Client: The target is a DUF4417 domain-containing protein from Bifidobacterium.

Target sequence: MPNRSNIADDGFAPWLLEGATLDHGYPCIDPLPSTVPMPHNLVPFSKRNTVTNRRAFIHFYEDDTRFRALAANPDRYLPKLQEFEGVIAPDFSLYWGAPEPVLQGNVYRSRVIGHYLQRSGLPVVPNIRWGDERTFDFCFRGVAQHCMVAVSTIGCIASRKEKQLFARGLEAMMSTLEPSRVIVNGPMPAEVFGRYWDDAEFRTYPAWTRRMKECSYGHR

Starting minibinder: MKEYIVKVKIEDLTREEISRLMEDYKPYHIRREDGLMYFYVTEEFLEAFVRRLRELGYEPEVRRA

Here is the predicted structure of the unmutated complex.
């Protein structure tokens, strides 16, 4: 198949949308079947070439610059991504105080790339990201209810104020999507997640740096 | 590190009780199947977790993960 050109800076390319169902303009990512297990491990996209155990889902919970090349042309990375169990859709930043259309565009970009990767044959889990409360009106669009979804607590729960904001978004996600299974990249503190223990299957995965340190010390 | 699955039938656990168990024993994977709760814990927390469940009136089953 011919290589596709880079996506324009606005994130639009007709080939990304091919075959998409739209939810209020947001491309839909189809749910993974319940027979697909929770990921064995998570690996950041930036480490795709150095990791030895590829029984993992690739994630994008890292600085946006680390996956900028994928965002510009995801087609180029399909062969590498296919070496893994699947992917979590890209995590574009929702900056505090940004104009709402910018935030909507970044949710759109996550959905459209996730849809494209899924249509290309990869197992894909939707990434659910929120900013402030304004984003609750659109940040769950393009995601089916009662399915597996992913969130990250990395950089989002360090202070009491951050935990409160995360908890409000988590409440909105749980009530809106009623997910059956939730991948948690990073810590899963009880004060945030404990009230939902009966509402979904939850699994936390340690950050890559911590995982590598544990592997280094695994013989102790 | 060794990992274990603690299976327990849920009858009267409140959200507050589960939240406390999560805080104290750090299960990293929690699921429900056929009316049973499955808590995945590392060996560091296993003995204390099982003891706490017994104090609460439950008799958990344990398997290596």
């Amino acid at each position: 198949m011919p290589n596709r050109s880079n996506i324009a800076d606005d994130g639009f390319a007709p080939w990304l949308l091919e075959g998409a169902t739209l939810d209020h303009g947001y491309p839909c990512i189809d749910p993974l079947p319940s027979t697909v297990p929770m990921p064995h491990n998570l690996v950041p996209f930036s480490k795709r070439n150095t990791v030895t155990n590829r029984r993992a889902f690739i994630h994008f919970y890292e600085d946006d610059t680390r996956f900028r090349a994928l965002a510009a042309n995801p087609d180029r990375y399909l062969p590498k991504l296919q070496e893994f169990e699947g992917v979590i859709a890209p995590d574009f930043s929702l900056y505090w105080g940004a104009p709402e259309p910018v935030l909507q565009g970044n949710v759109y970009r996550s959905r459209v790339i996730g849809h494209y990767l899924q249509r290309s044959g990869l197992p894909v889990v939707p990434n659910i990201r929120w900013g402030d409360e304004r984003t609750f009106d659109f940040c769950f669009r393009g995601v089916a209810q009662h399915c597996m979804v992913a969130v990250s607590t990395i950089g989002c729960i360090a202070s009491r104020k951050e935990k409160q904001l995360f908890a409000r978004g988590l409440e909105a996600m749980m009530s809106t999507l009623e997910p059956s299974r939730v991948i948690v990249n990073g810590p899963m503190p009880a004060e945030v997640f404990g009230r939902y223990w009966d509402d979904a299957e939850f699994r936390t995965y340690p950050a890559w740096t911590r995982r590598m340190k544990e592997c280094s010390y695994g013989h102790r | 590190m060794k990992e274990y699955i603690v299976k327990v039938k849920i009858e009267d656990l409140t959200r507050e009780e589960i939240s406390r168990l999560m805080e104290d024993y750090k299960p990293y994977h929690i699921r429900r199947e056929d009316g049973l709760m499955y808590f995945y814990v590392t060996e560091e927390f296993l003995e204390a977790f099982v003891r706490r469940l017994r104090e609460l009136g439950y008799e958990p089953e344990v398997r290596r993960a």

Consultant: The structures and binding changes come from computer predictions of each variant's interface, not from measurements.

Client: What does H29S, in the binder's second strand, do in the first round?

Consultant: Predicted binding is about the same, so the starting design remains the current lead. His29 hydrogen-bonds to the target's Glu201 and rests against Glu201 and Arg203. Serine gives up Glu201 but bonds to Arg203 and the Phe202 backbone, perhaps an even trade.

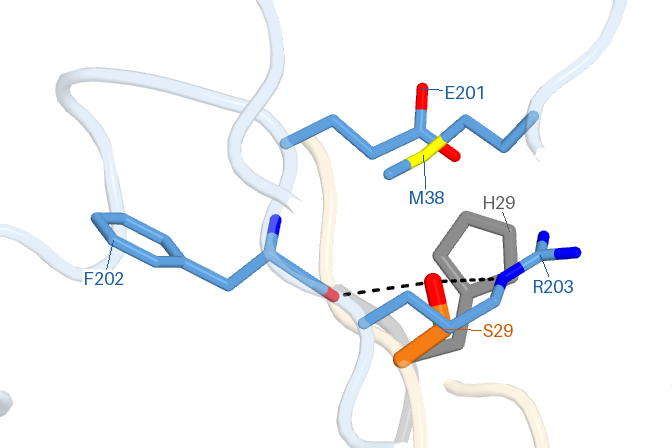
H29S, with the old side chain gray, the new one orange, and target residues Met38, Glu201, Phe202 and Arg203 blue. Here and below, any dashes link polar atoms that lie close in one sampled model; some don't hold up in repeat predictions, and the text doesn't count them.

Client: And R32E, further along that strand?

Consultant: Predicted binding is far weaker. Arg32 forms a salt bridge with the target's Asp198, which glutamate would probably repel, though the variant cannot be placed reliably.

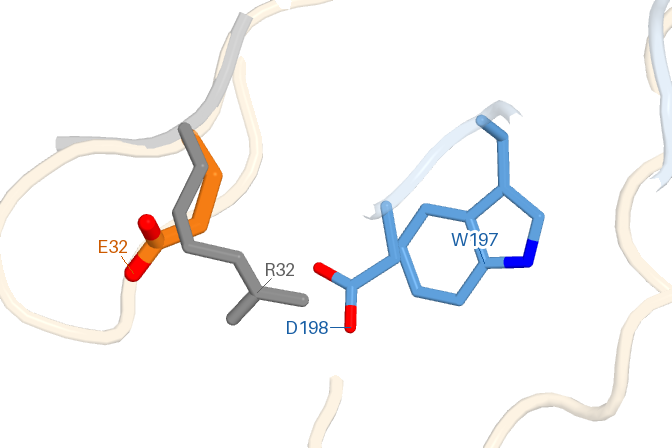
R32E laid onto the earlier design's pose, beside target Trp197 and Asp198.

Client: What about H29R?

Consultant: It is a poorer predicted binder. Its placement is uncertain, but trading histidine's bond to target Glu201 for a long, positive side chain near target Arg203 may be unfavorable.

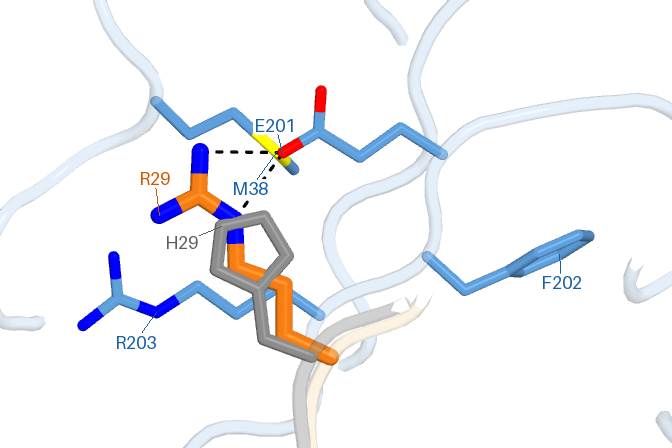
H29R with target Met38, Glu201, Phe202 and Arg203.

Client: How does P27R+M37I fare, in a loop and the third strand?

Consultant: The pair is predicted to diminish binding greatly. In the current lead, Pro27 grazes the target's Met188, and Met37 lies against its Trp197. The variant has no dependable pose, and neither replacement can be blamed alone.

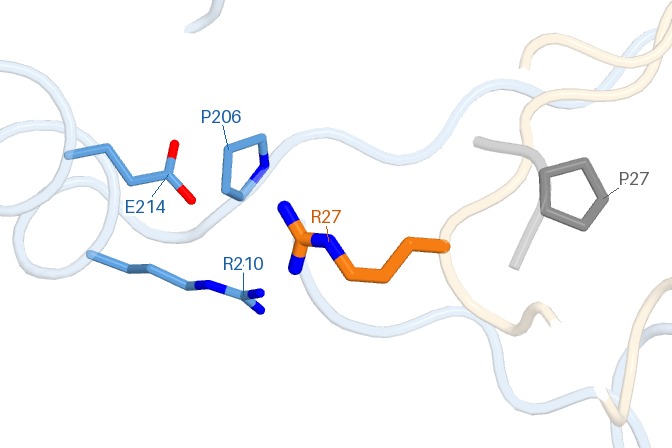
P27R laid onto the earlier design's pose, with target Pro206, Arg210 and Glu214.

Client: What happens with H29Q?

Consultant: It is predicted to boost binding and becomes the current lead. Glutamine keeps the hydrogen bond to target Glu201 and adds one to Arg203. Its neutral amide can both donate and accept, which plausibly suits these opposite charges. Elsewhere, the binder's Arg15 gains salt bridges to target Asp198 and Asp199, while binder Met22 and Met37 lose some packing.

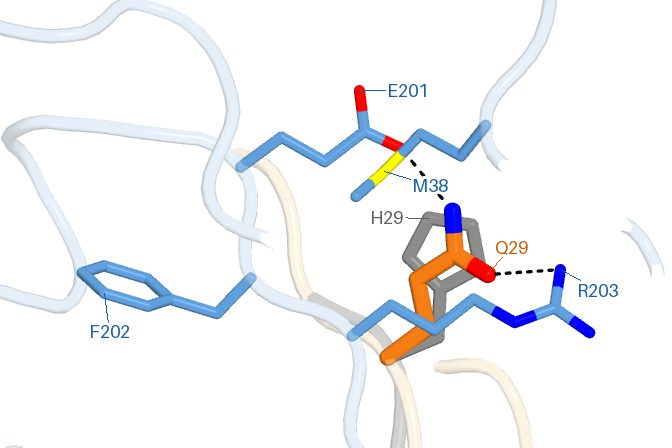
H29Q with target Met38, Glu201, Phe202 and Arg203.

Client: And S19N+E23D, in the first helix?

Consultant: Predicted binding is far stronger, and both replacements join Gln29 in the current lead. Asn19 keeps serine's hydrogen bond to target Trp197 and also nestles against Ala190 and Gly194. Asp23 touches target Ala190 as glutamate does, but adds a bond to its backbone. The helix may sit more snugly, although binder Arg15 loses its bridge to Asp199. The two replacements' contributions cannot be separated.

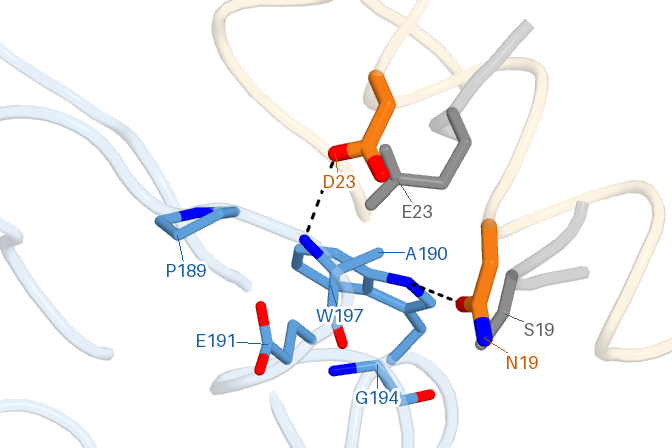
S19N+E23D with target Ala190, Gly194 and Trp197.

Client: What does R32K do?

Consultant: This variant is expected to be a stronger binder, and it takes over as the current lead. Lysine, like the arginine it replaces, lies against target Asp198 and keeps a positive charge there. Binder Met37 also gains contact with Asp198, so a slimmer side chain may let its neighbor settle in.

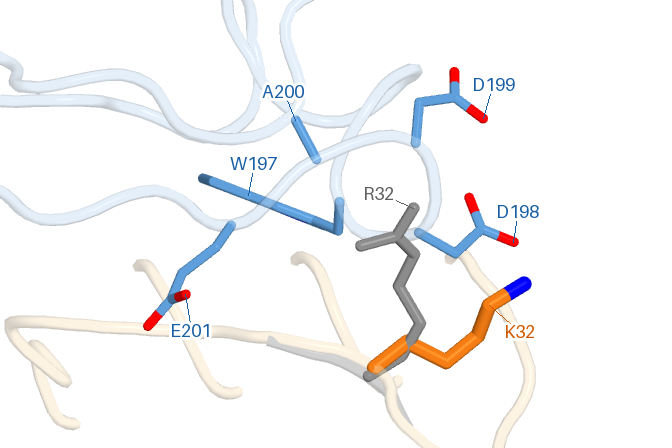
R32K with target Trp197, Asp198, Asp199 and Glu201.

Client: How about Q29I?

Consultant: It is a much poorer predicted binder. Isoleucine touches the target's Glu201 and Arg203, but its hydrocarbon side chain cannot make glutamine's hydrogen bonds to them. Contact alone seems insufficient at this charged spot.

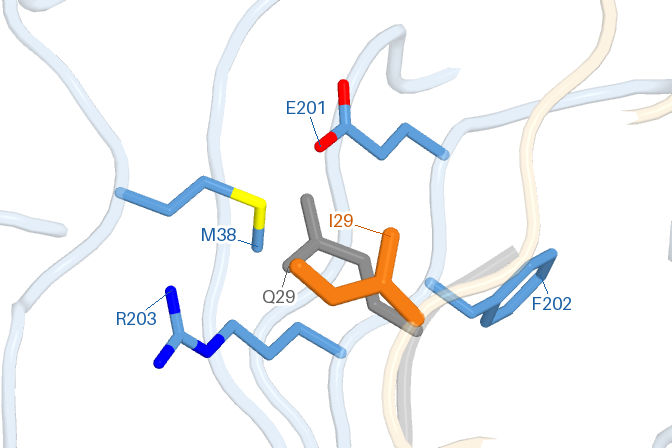
Q29I with target Met38, Glu201, Phe202 and Arg203.

Client: What comes of I10N+Y28F, in a loop and the second strand?

Consultant: Together they are predicted to be harmless, with no gain, so the current lead stays. Binder position 10 only brushes target Asp198 either way. Phe28 retains tyrosine's contact with target Arg203 and its backbone bond to Thr204. Some contacts elsewhere disappear at no apparent cost, including the salt bridge from binder Arg15 to Asp198.

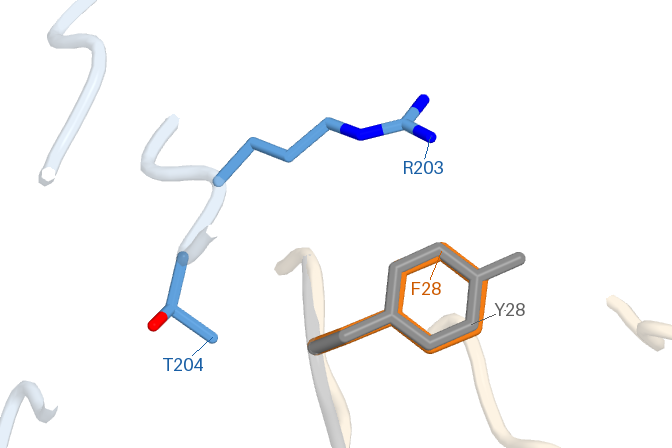
Y28F from the paired replacement, with target Arg203 and Thr204.

Client: And Y28F alone?

Consultant: Predicted binding is essentially unchanged, and the current lead keeps tyrosine. The contacts with target Arg203 and Thr204 persist, suggesting that the hydroxyl contributes little.

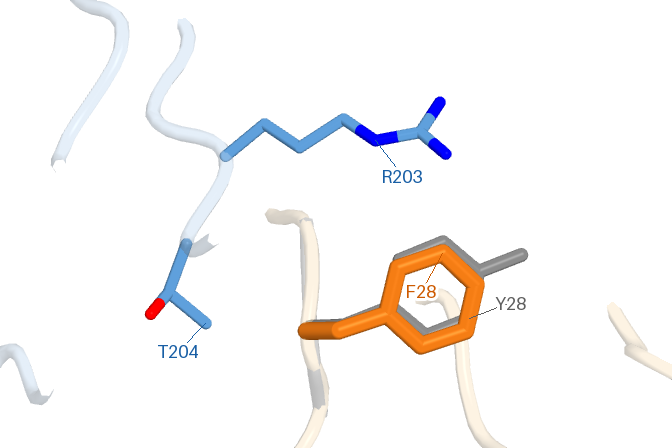
Y28F with target Arg203 and Thr204.

Client: What about R15V+M37F, in the first helix and third strand?

Consultant: That combination is predicted to be very harmful. Arg15 bonds to the backbone of target Gly194 and Arg195 and pairs with Asp198, whereas the short valine makes no lasting contact. Phe37 touches target Trp197 instead of Asp198, and the binder's Asn19 and Asp23 lose their hydrogen bonds. A loosened helix is a plausible cause, but this round isolates neither replacement.

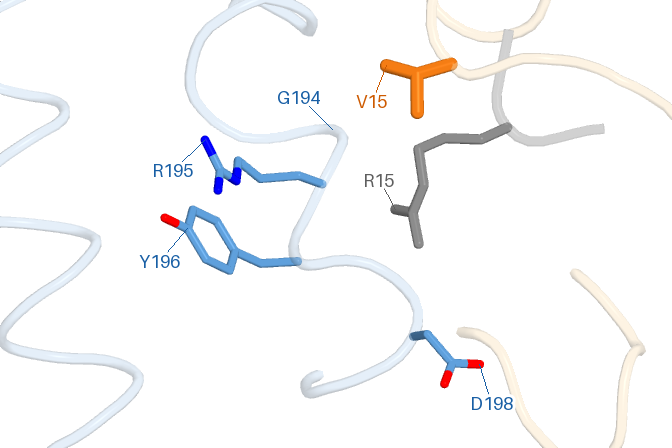
R15V with target Gly194, Arg195, Tyr196 and Asp198.

Client: How does Y28N compare?

Consultant: It is expected to bind about as well, leaving the current lead in place. Asparagine loses the ring's contact with target Arg203 but keeps the backbone bond to Thr204, while binder Glu3 gains a salt bridge to Arg203. The backbone probably matters more here than the side chain.

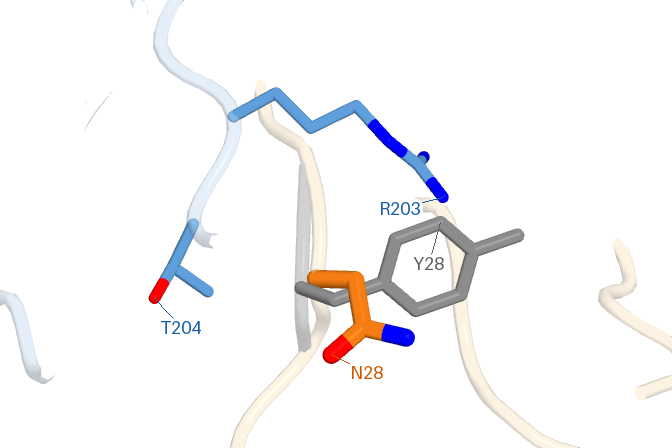
Y28N with target Arg203 and Thr204.

Client: And P27T+I30R, in a loop and the second strand?

Consultant: Predicted binding is much weaker. Pro27 only skims target Met188 and Thr204, but Ile30 leans on target Trp197 and pairs its backbone with Phe202. A charge may be unwelcome at that hydrophobic contact, although two replacements and an unreliable pose leave the cause open.

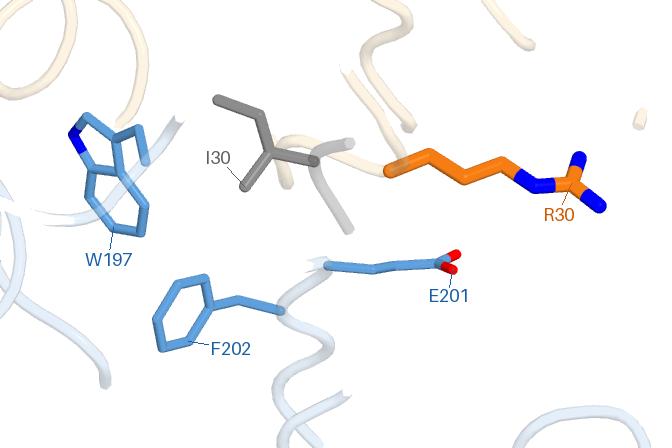
I30R laid onto the earlier design's pose, with target Trp197, Glu201 and Phe202.

Client: What does I30Y do?

Consultant: It is predicted to diminish binding sharply. Tyrosine preserves isoleucine's contacts with target Trp197 and Phe202 and even adds a hydrogen bond to Asp198. However, binder Arg15 loses its bonds to the target backbone, and binder Met37 leaves Asp198. The larger ring may disturb its neighbors, costing more than the new bond supplies.

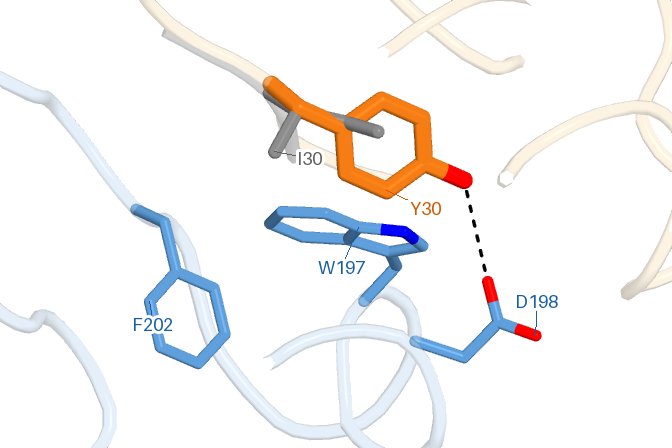
I30Y with target Trp197, Asp198 and Phe202.

Client: And I18H, in the first helix?

Consultant: It is expected to be a far weaker binder. Both side chains lie against target Trp197, so the contacts alone don't explain the drop. A flat, more polar histidine may fit there less well than isoleucine.

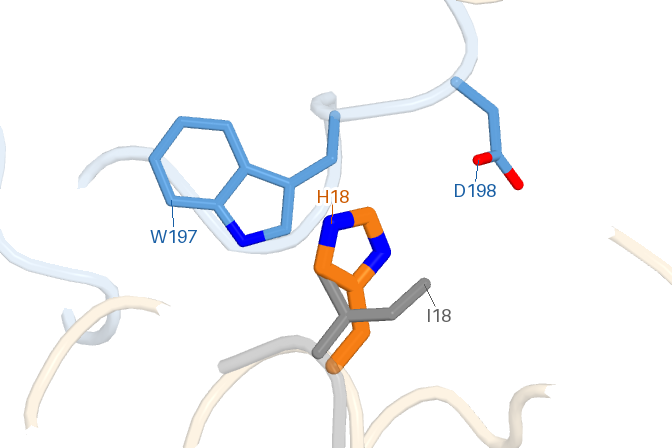
I18H with target Trp197 and Asp198.

Client: Which design ranks highest overall?

Consultant: The one carrying S19N+E23D+H29Q+R32K. It is a far better predicted binder than the start, and its interface is modelled with confidence.

Its sequence: MKEYIVKVKIEDLTREEINRLMDDYKPYQIRKEDGLMYFYVTEEFLEAFVRRLRELGYEPEVRRA

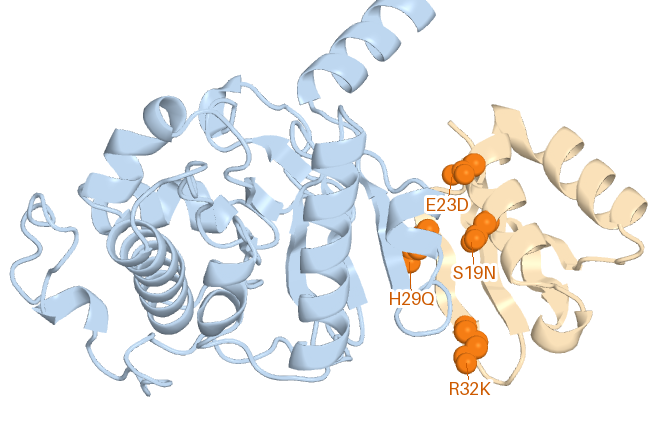
The whole final complex, with the target pale blue, the binder pale orange, and side chains that differ from the start as orange spheres.

Client: So what does this target want from a binder?

Consultant: The predictions favor a helix and a strand that meet around the target's Trp197. Binder Ile18, Met22 and Ile30 give that ring hydrophobic, nonaromatic company. On the helix, the favored set is a long Arg15 reaching the backbone of target Gly194 and Arg195, with the short, polar Asn19 and Asp23 bonding to target Trp197 and Ala190.

The strand pairs its backbone with target Phe202 and Thr204. Along it, binder position 29 does best with a neutral amide linking target Glu201 and Arg203, and position 32 with a positive residue, preferably lysine, beside target Asp198. Binder position 28 is tolerant, and position 10 appears to be too.

The predictions argue against glutamate at binder position 32, arginine or isoleucine at 29, tyrosine at 30 and histidine at 18. Removing Arg15 or putting arginine at 30 also looks risky, though each appears only alongside another replacement.